Student: The target is the DUF4428 domain-containing protein from Eubacteriales.

Target sequence: MSRCVKCGKELNPIDVGLSKKLINRGATEFLCKACLAEKFAVTEALLDEKVRAFRAAGCVLFPPEDKE

Starting minibinder sequence: SLMLRKFFKKHGINLSPSQLFFLLDIAREVIEDLRKKKSKKEMIDILKDKIRKQLAMNLSKKQVEIVFDVADKLSDKDMASIRADVRIALLNKQ

The two are predicted to dock like this:
Amino acid sequence: MSRCVKCGKELNPIDVGLSKKLINRGATEFLCKACLAEKFAVTEALLDEKVRAFRAAGCVLFPPEDKE
Amino acid sequence: SLMLRKFFKKHGINLSPSQLFFLLDIAREVIEDLRKKKSKKEMIDILKDKIRKQLAMNLSKKQVEIVFDVADKLSDKDMASIRADVRIALLNKQ
Repeated sequence: MSRCVKCGKELNPIDVGLSKKLINRGATEFLCKACLAEKFAVTEALLDEKVRAFRAAGCVLFPPEDKE
Repeated sequence: SLMLRKFFKKHGINLSPSQLFFLLDIAREVIEDLRKKKSKKEMIDILKDKIRKQLAMNLSKKQVEIVFDVADKLSDKDMASIRADVRIALLNKQ
């Protein structure tokens, strides 16, 4: 159902969370992580690092991963 | 990009640095894709819908026209400068 508005890729929860965090929590159309990285001229690795930081800070958009 | 954010705020459009870039990027994309295919009025209607969906902002047609007119005047160099401000904010955010 949710697909990247630029490339059409199926979105996972991390993609949606990044779009909401970087753009607006209320958005109903999103970009995948790769397209976000391209638009902001940053690496996906930087965005992954930010996800880990947001999750550690308790951001509800990035709930803790399942225990492994 | 502070001057643009203050300009838009004066017109009732409150934007973070990332929202400013994303808003203008969407507008420039609409113009680039559709200027040879659609009237300005049609492009403003399309842009309004994209802003609502992707930025969660319900701007009036007058406000969307302001965004459109600004975006139409910006160069690639202007956009790169605005993008750089967002990148700096991301690198410095804790």

Tutor: All structures and binding effects here are computed predictions, not laboratory measurements.

Student: What does p.Asp25Ile do in the binder's second helix?

Tutor: It underperforms the starting design in silico. Asp25 forms a salt bridge with target Lys39, whereas isoleucine only grazes that lysine. Losing the charge pairing is the likely cost, and the start remains the current lead.

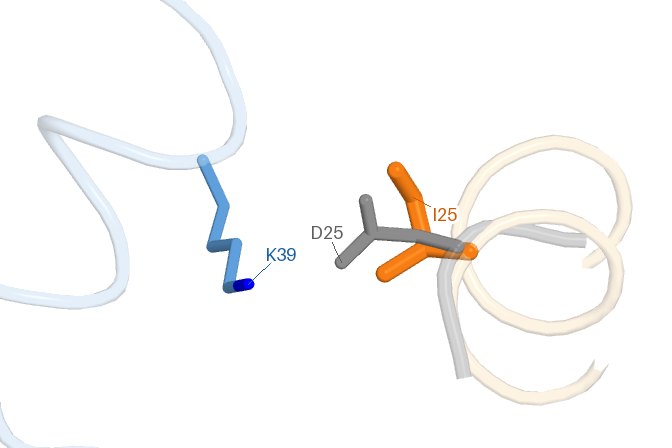
The p.Asp25Ile replacement beside target Lys39, with the old side chain gray, the new one orange and the target blue. Here and below, any dashes link polar atoms that lie close in one sampled model; some don't hold up in repeat predictions, and the text doesn't count them.

Student: And p.Lys93Met, in the loop at the binder's C-terminus?

Tutor: The modelled interaction gets much stronger. Lys93 hardly reaches target Lys50, but Met93 nestles against target Lys21, Leu22 and Phe54, and its backbone hydrogen-bonds to Lys50. Binder Leu90 also gains packing against target Val42 and Lys50. A flexible, nonpolar side chain probably suits this lysine-flanked hydrophobic patch better than another positive charge. This becomes the current lead.

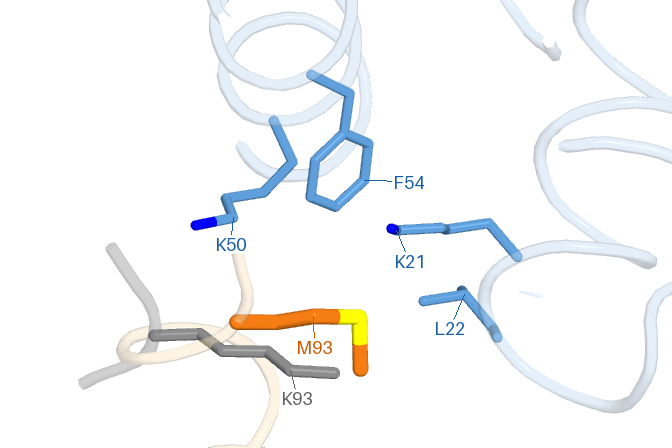
The p.Lys93Met replacement with target Lys21, Leu22, Lys50 and Phe54.

Student: How about p.Leu90Gln in the fifth helix, with p.Gln94Gly at the chain's end?

Tutor: Together they are expected to hurt badly, so neither is kept. Leu90 rests against target Val42 and Lys50, while Gln90 lies against Lys39 and Phe40 in a different binding pose. Gly94 lacks the backbone hydrogen bond Gln94 makes to target Lys21. A polar amide may fit poorly where leucine sits, though either replacement could be responsible.

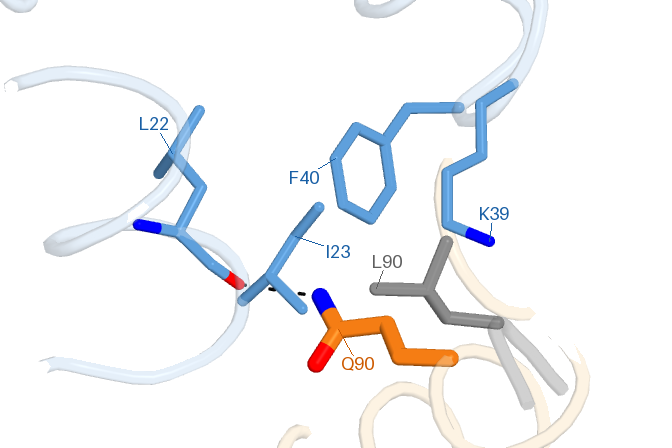
The p.Leu90Gln replacement with target Leu22, Ile23, Lys39 and Phe40, the old binder overlaid on the new pose.

Student: What happens with p.Arg83Glu and p.Leu91Pro, both in the fifth helix?

Tutor: This design greatly underperforms the current lead in silico. Arg83 hydrogen-bonds to the backbone of target Lys39 and lies along Phe40 and Ala41. Leu91 touches target Leu46, and its backbone hydrogen-bonds to Lys50. The pose changes, and neither new residue holds a stable contact. Glutamate cannot donate arginine's hydrogen bond, and proline can distort a helix, so both are plausible causes.

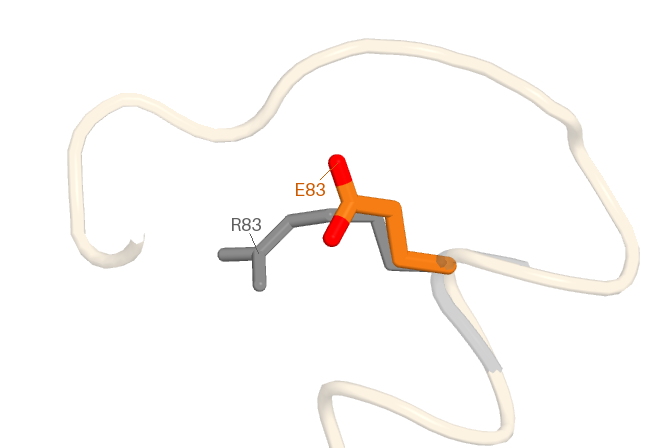
The p.Arg83Glu replacement, with the old binder superimposed on the new pose.

Student: And p.Arg83Tyr combined with p.Gln94Gly?

Tutor: The modelled interaction gets far weaker, and the current lead stays. Arg83 and Gln94 hydrogen-bond to target Lys39 and Lys21 respectively, but this design cannot be placed reliably on the target. There are therefore no new contacts to explain the result.

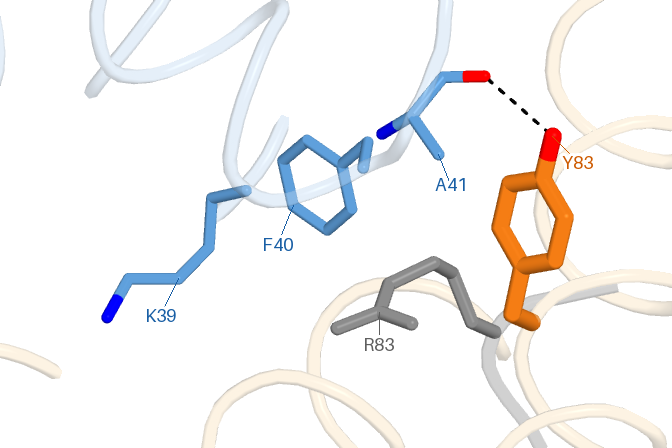
The p.Arg83Tyr replacement with target Lys39, Phe40 and Ala41.

Student: What about p.Leu55Ser in the third helix?

Tutor: It is expected to hurt and is set aside. Serine keeps the backbone hydrogen bond to target Asn24 but loses leucine's packing against Ile23, probably because it is too small and polar. Binder Phe22 also parts from target Leu31. Gains elsewhere, including a hydrogen bond from binder Gln54 to target Glu29, apparently do not compensate.

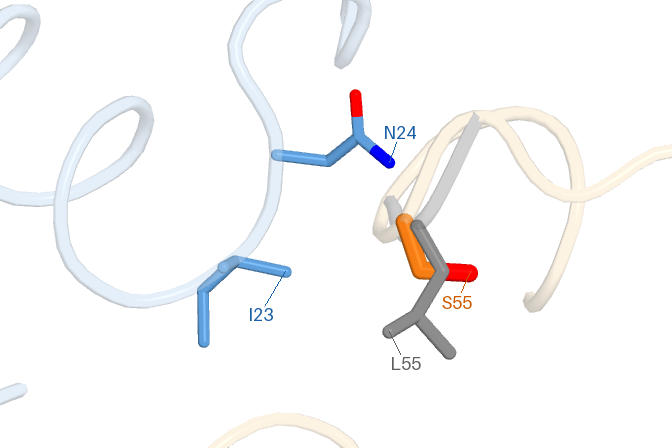
The p.Leu55Ser replacement beside target Ile23 and Asn24.

Student: How does p.Asp25Tyr fare?

Tutor: In silico, it underperforms the current lead by a wide margin. Tyrosine leans against target Lys39 but cannot form aspartate's salt bridge, and binder Phe22 loses its contact with that lysine. Taken with the isoleucine result, this suggests that negative charge matters more here than bulk.

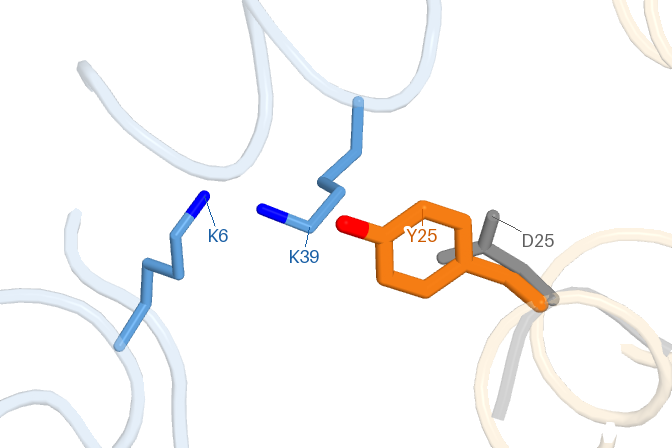
The p.Asp25Tyr replacement with target Lys6 and Lys39.

Student: What does p.Leu91Pro do alone?

Tutor: The modelled interaction gets weaker, so leucine stays. The packing against target Leu46 and the backbone bond to Lys50 disappear, and the binder sits differently, perhaps because proline disturbs the helix. The drop is smaller than when p.Arg83Glu accompanies it, which suggests that the charge reversal adds its own cost.

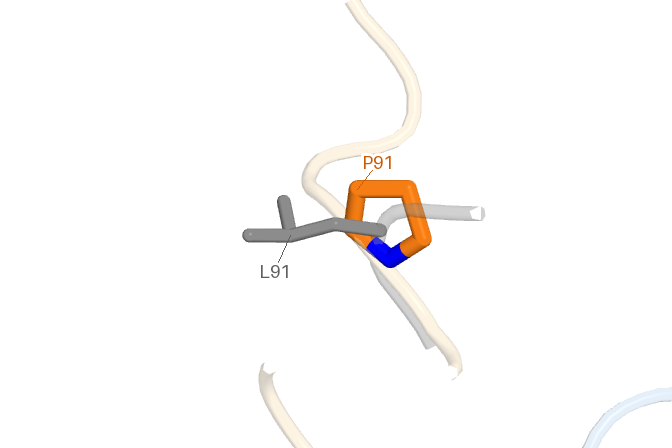
The p.Leu91Pro replacement, with the old binder overlaid on the new pose.

Student: What about p.Asp78Glu with p.Val86Ala, both in the fifth helix?

Tutor: The pair outperforms the current lead in silico, and both carry forward. Position 78 has no lasting target contact before or after, while Ala86 touches target Phe40 as valine does. Binder Leu90 gains target Leu22 and Phe40 and gives up Val42, while binder Ser18 loses a hydrogen bond to target Leu22. The smaller alanine may let the helix settle differently, but neither replacement can take the credit alone.

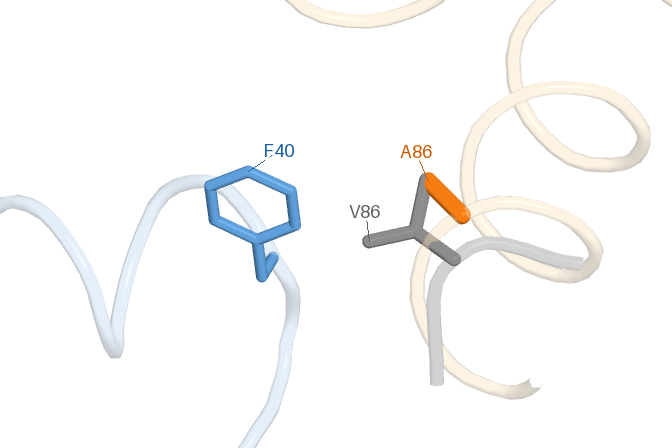
The p.Val86Ala replacement beside target Phe40.

Student: And p.Gln54Gly in the third helix, with p.Arg87Pro in the fifth?

Tutor: They are expected to hurt severely, and both are dropped. In the current lead, Gln54 contacts target Glu29 and Arg87 contacts target Val42. In the rearranged complex, Gly54 hydrogen-bonds through its backbone to target Thr43, and Pro87 only brushes target Leu22. Glycine and proline both tend to destabilize helices, so either might cause the shift.

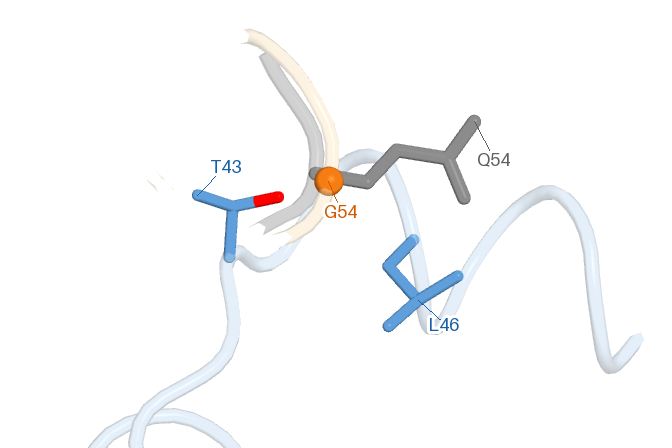
The p.Gln54Gly replacement with target Thr43 and Leu46, the old binder superimposed on the new pose.

Student: What comes of p.Gln19Phe in the second helix, together with p.Leu90Val?

Tutor: The modelled interaction becomes much weaker, leaving the current lead in place. Phe19 rests against target Ile23 and Asn24 but lacks glutamine's hydrogen bond to the Ile23 backbone. The shorter Val90 keeps target Leu22 and Phe40 but no longer reaches Leu47. Binder Leu55 also loses target Ile23. Any of these losses could contribute.

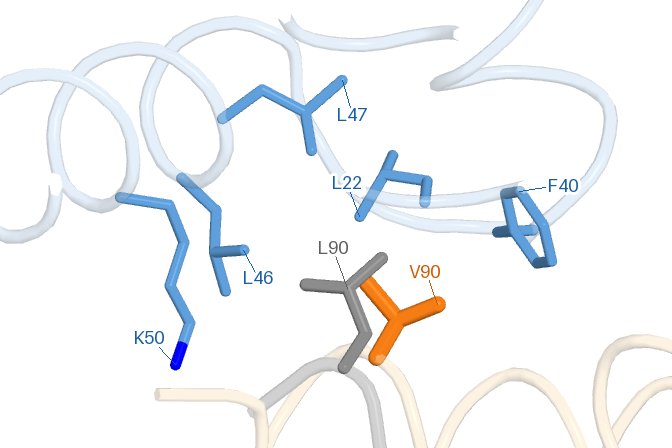
The p.Leu90Val replacement with target Leu22, Phe40, Leu46, Leu47 and Lys50.

Student: How does p.Arg87Lys compare?

Tutor: It performs about the same in silico and is not adopted. Lysine lies against target Val42 just as arginine does, so a long, positively charged side chain of either kind seems adequate.

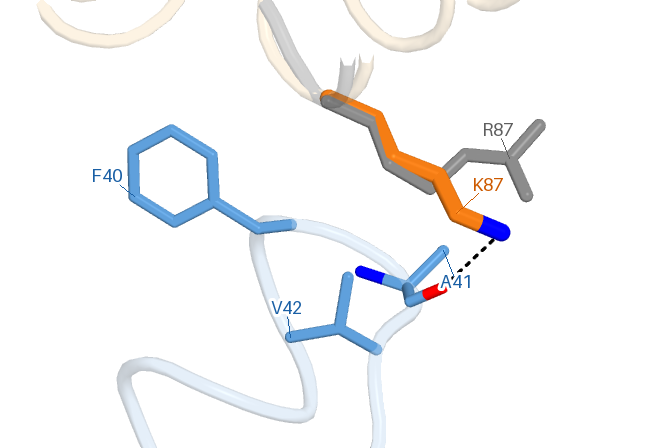
The p.Arg87Lys replacement with target Phe40, Ala41 and Val42.

Student: And p.Ser18Ile in the second helix?

Tutor: It is expected to help, and this design becomes the current lead. Both residues touch target Phe40, but isoleucine offers the ring more nonpolar surface, which may explain the gain. Nearby, binder Phe22 picks up target Leu36 and Phe40, and binder Asp25 adds packing against target Lys39, although binder Phe21 loses Phe40.

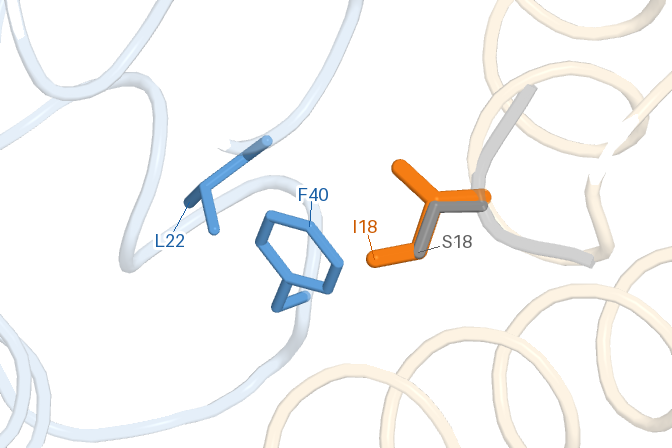
The p.Ser18Ile replacement beside target Leu22 and Phe40.

Student: What does p.Leu90Tyr do?

Tutor: It underperforms heavily in silico, so leucine remains. In the current lead, Leu90 sits among target Leu22, Phe40, Val42, Leu46 and Leu47, with a backbone hydrogen bond to Lys50. Tyr90 meets target Ile23 and Phe40 in an altered pose. Its large ring and polar hydroxyl probably do not fit the hydrophobic pocket that holds leucine.

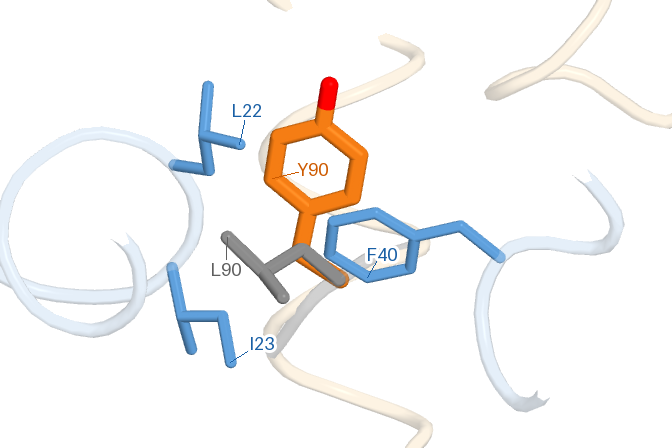
The p.Leu90Tyr replacement with target Leu22, Ile23 and Phe40, the old binder overlaid on the new pose.

Student: How about p.Gln19Tyr?

Tutor: The modelled interaction gets weaker, and glutamine is retained. Tyrosine preserves the hydrogen bond to the target Ile23 backbone, adds one to Asn24 and lies against both residues. However, binder Leu55 loses target Ile23, and binder Leu90 loses target Leu46. The Leu55 contact also vanishes in the Phe19 design, so a ring here may crowd out its neighbor.

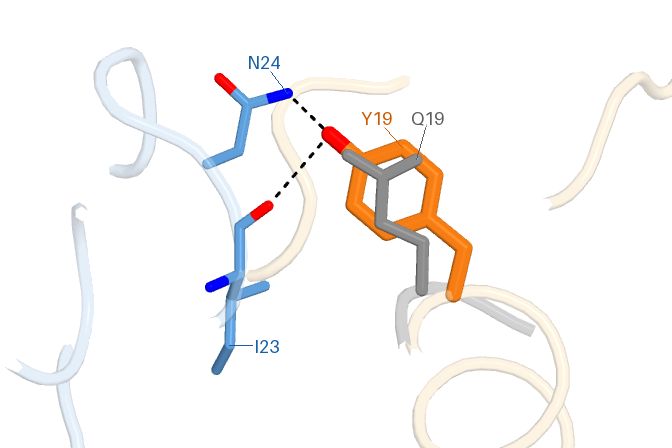
The p.Gln19Tyr replacement beside target Ile23 and Asn24.

Student: And p.Lys53Leu in the third helix?

Tutor: It is expected to make little difference and is not carried forward. Leucine gives up the salt bridge to target Glu29 but still lies against it, and the backbone-to-backbone hydrogen bonds with target Thr28 and Glu29 persist. This position seems to work mainly through its backbone.

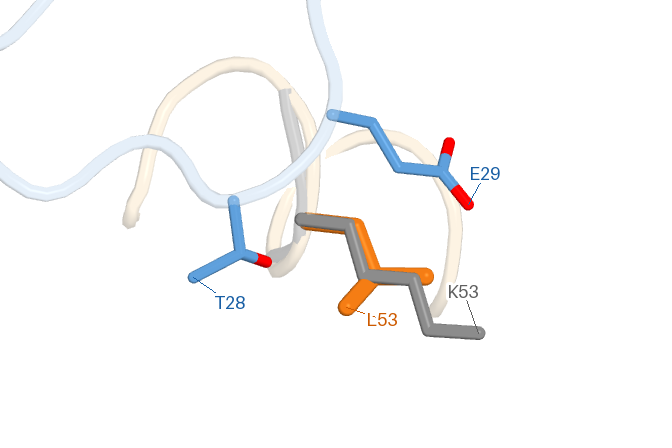
The p.Lys53Leu replacement beside target Thr28 and Glu29.

Student: What about p.Leu59Phe, in a binder loop?

Tutor: The modelled interaction is essentially unchanged, and the current lead stands. Neither residue keeps a consistent contact with the target, which probably explains the tolerance. Binder Leu90 loses target Val42 without evident cost.

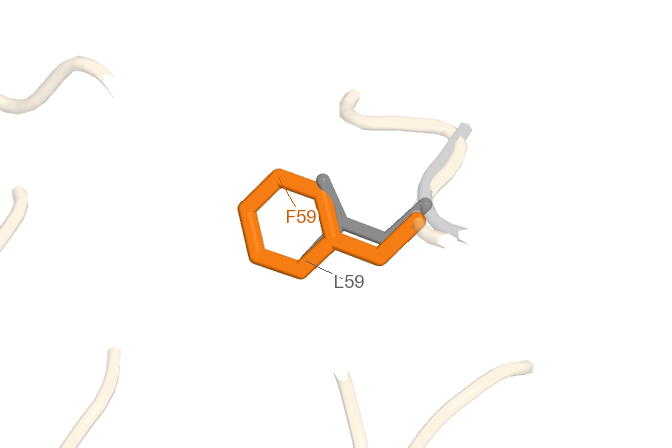
A close-up of the p.Leu59Phe replacement.

Student: Which design is best overall?

Tutor: The one carrying p.Ser18Ile, p.Asp78Glu, p.Val86Ala and p.Lys93Met. It far outperforms the start in silico, and its interface is predicted with confidence.

Its sequence is: SLMLRKFFKKHGINLSPIQLFFLLDIAREVIEDLRKKKSKKEMIDILKDKIRKQLAMNLSKKQVEIVFDVADKLSDKEMASIRADARIALLNMQ

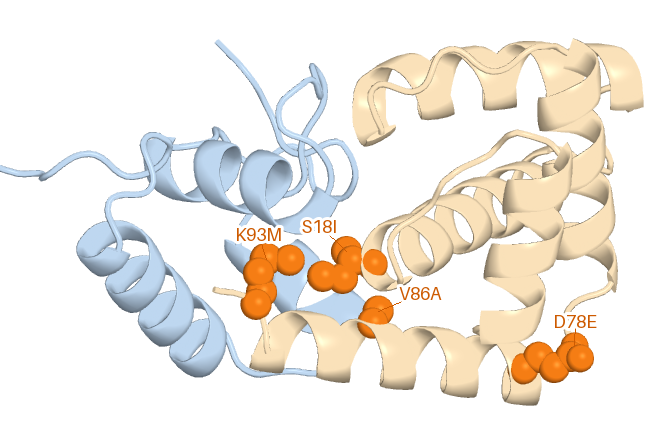
The whole final complex, with the target pale blue, the binder pale orange and the side chains that differ from the start as orange spheres.

Student: So what does this target want from a binder?

Tutor: The predictions favor nonpolar side chains sized to its hydrophobic patches. Binder Leu90 fills the pocket around target Leu22, Phe40 and Leu47, with Leu91 against target Leu46 and Met93 reaching target Phe54. Binder Ile18, Phe22 and the small Ala86 surround target Phe40, while Leu55 covers target Ile23.

They also favor polar partners for target Lys39: salt bridges from the binder's Asp25 and Glu29, and a hydrogen bond from binder Arg83 to its backbone. Binder Gln19 bonds to the target Ile23 backbone, and binder position 53 pairs its main chain with target Thr28 and Glu29. There is room for leucine at 53, phenylalanine at 59 or lysine at 87.

In the binder, the predictions argue against removing the charge at 25, placing a ring at 19, putting serine at 55 or introducing proline into the fifth helix. Every design that replaces Leu90 also fares far worse in silico, although only the tyrosine is assessed alone.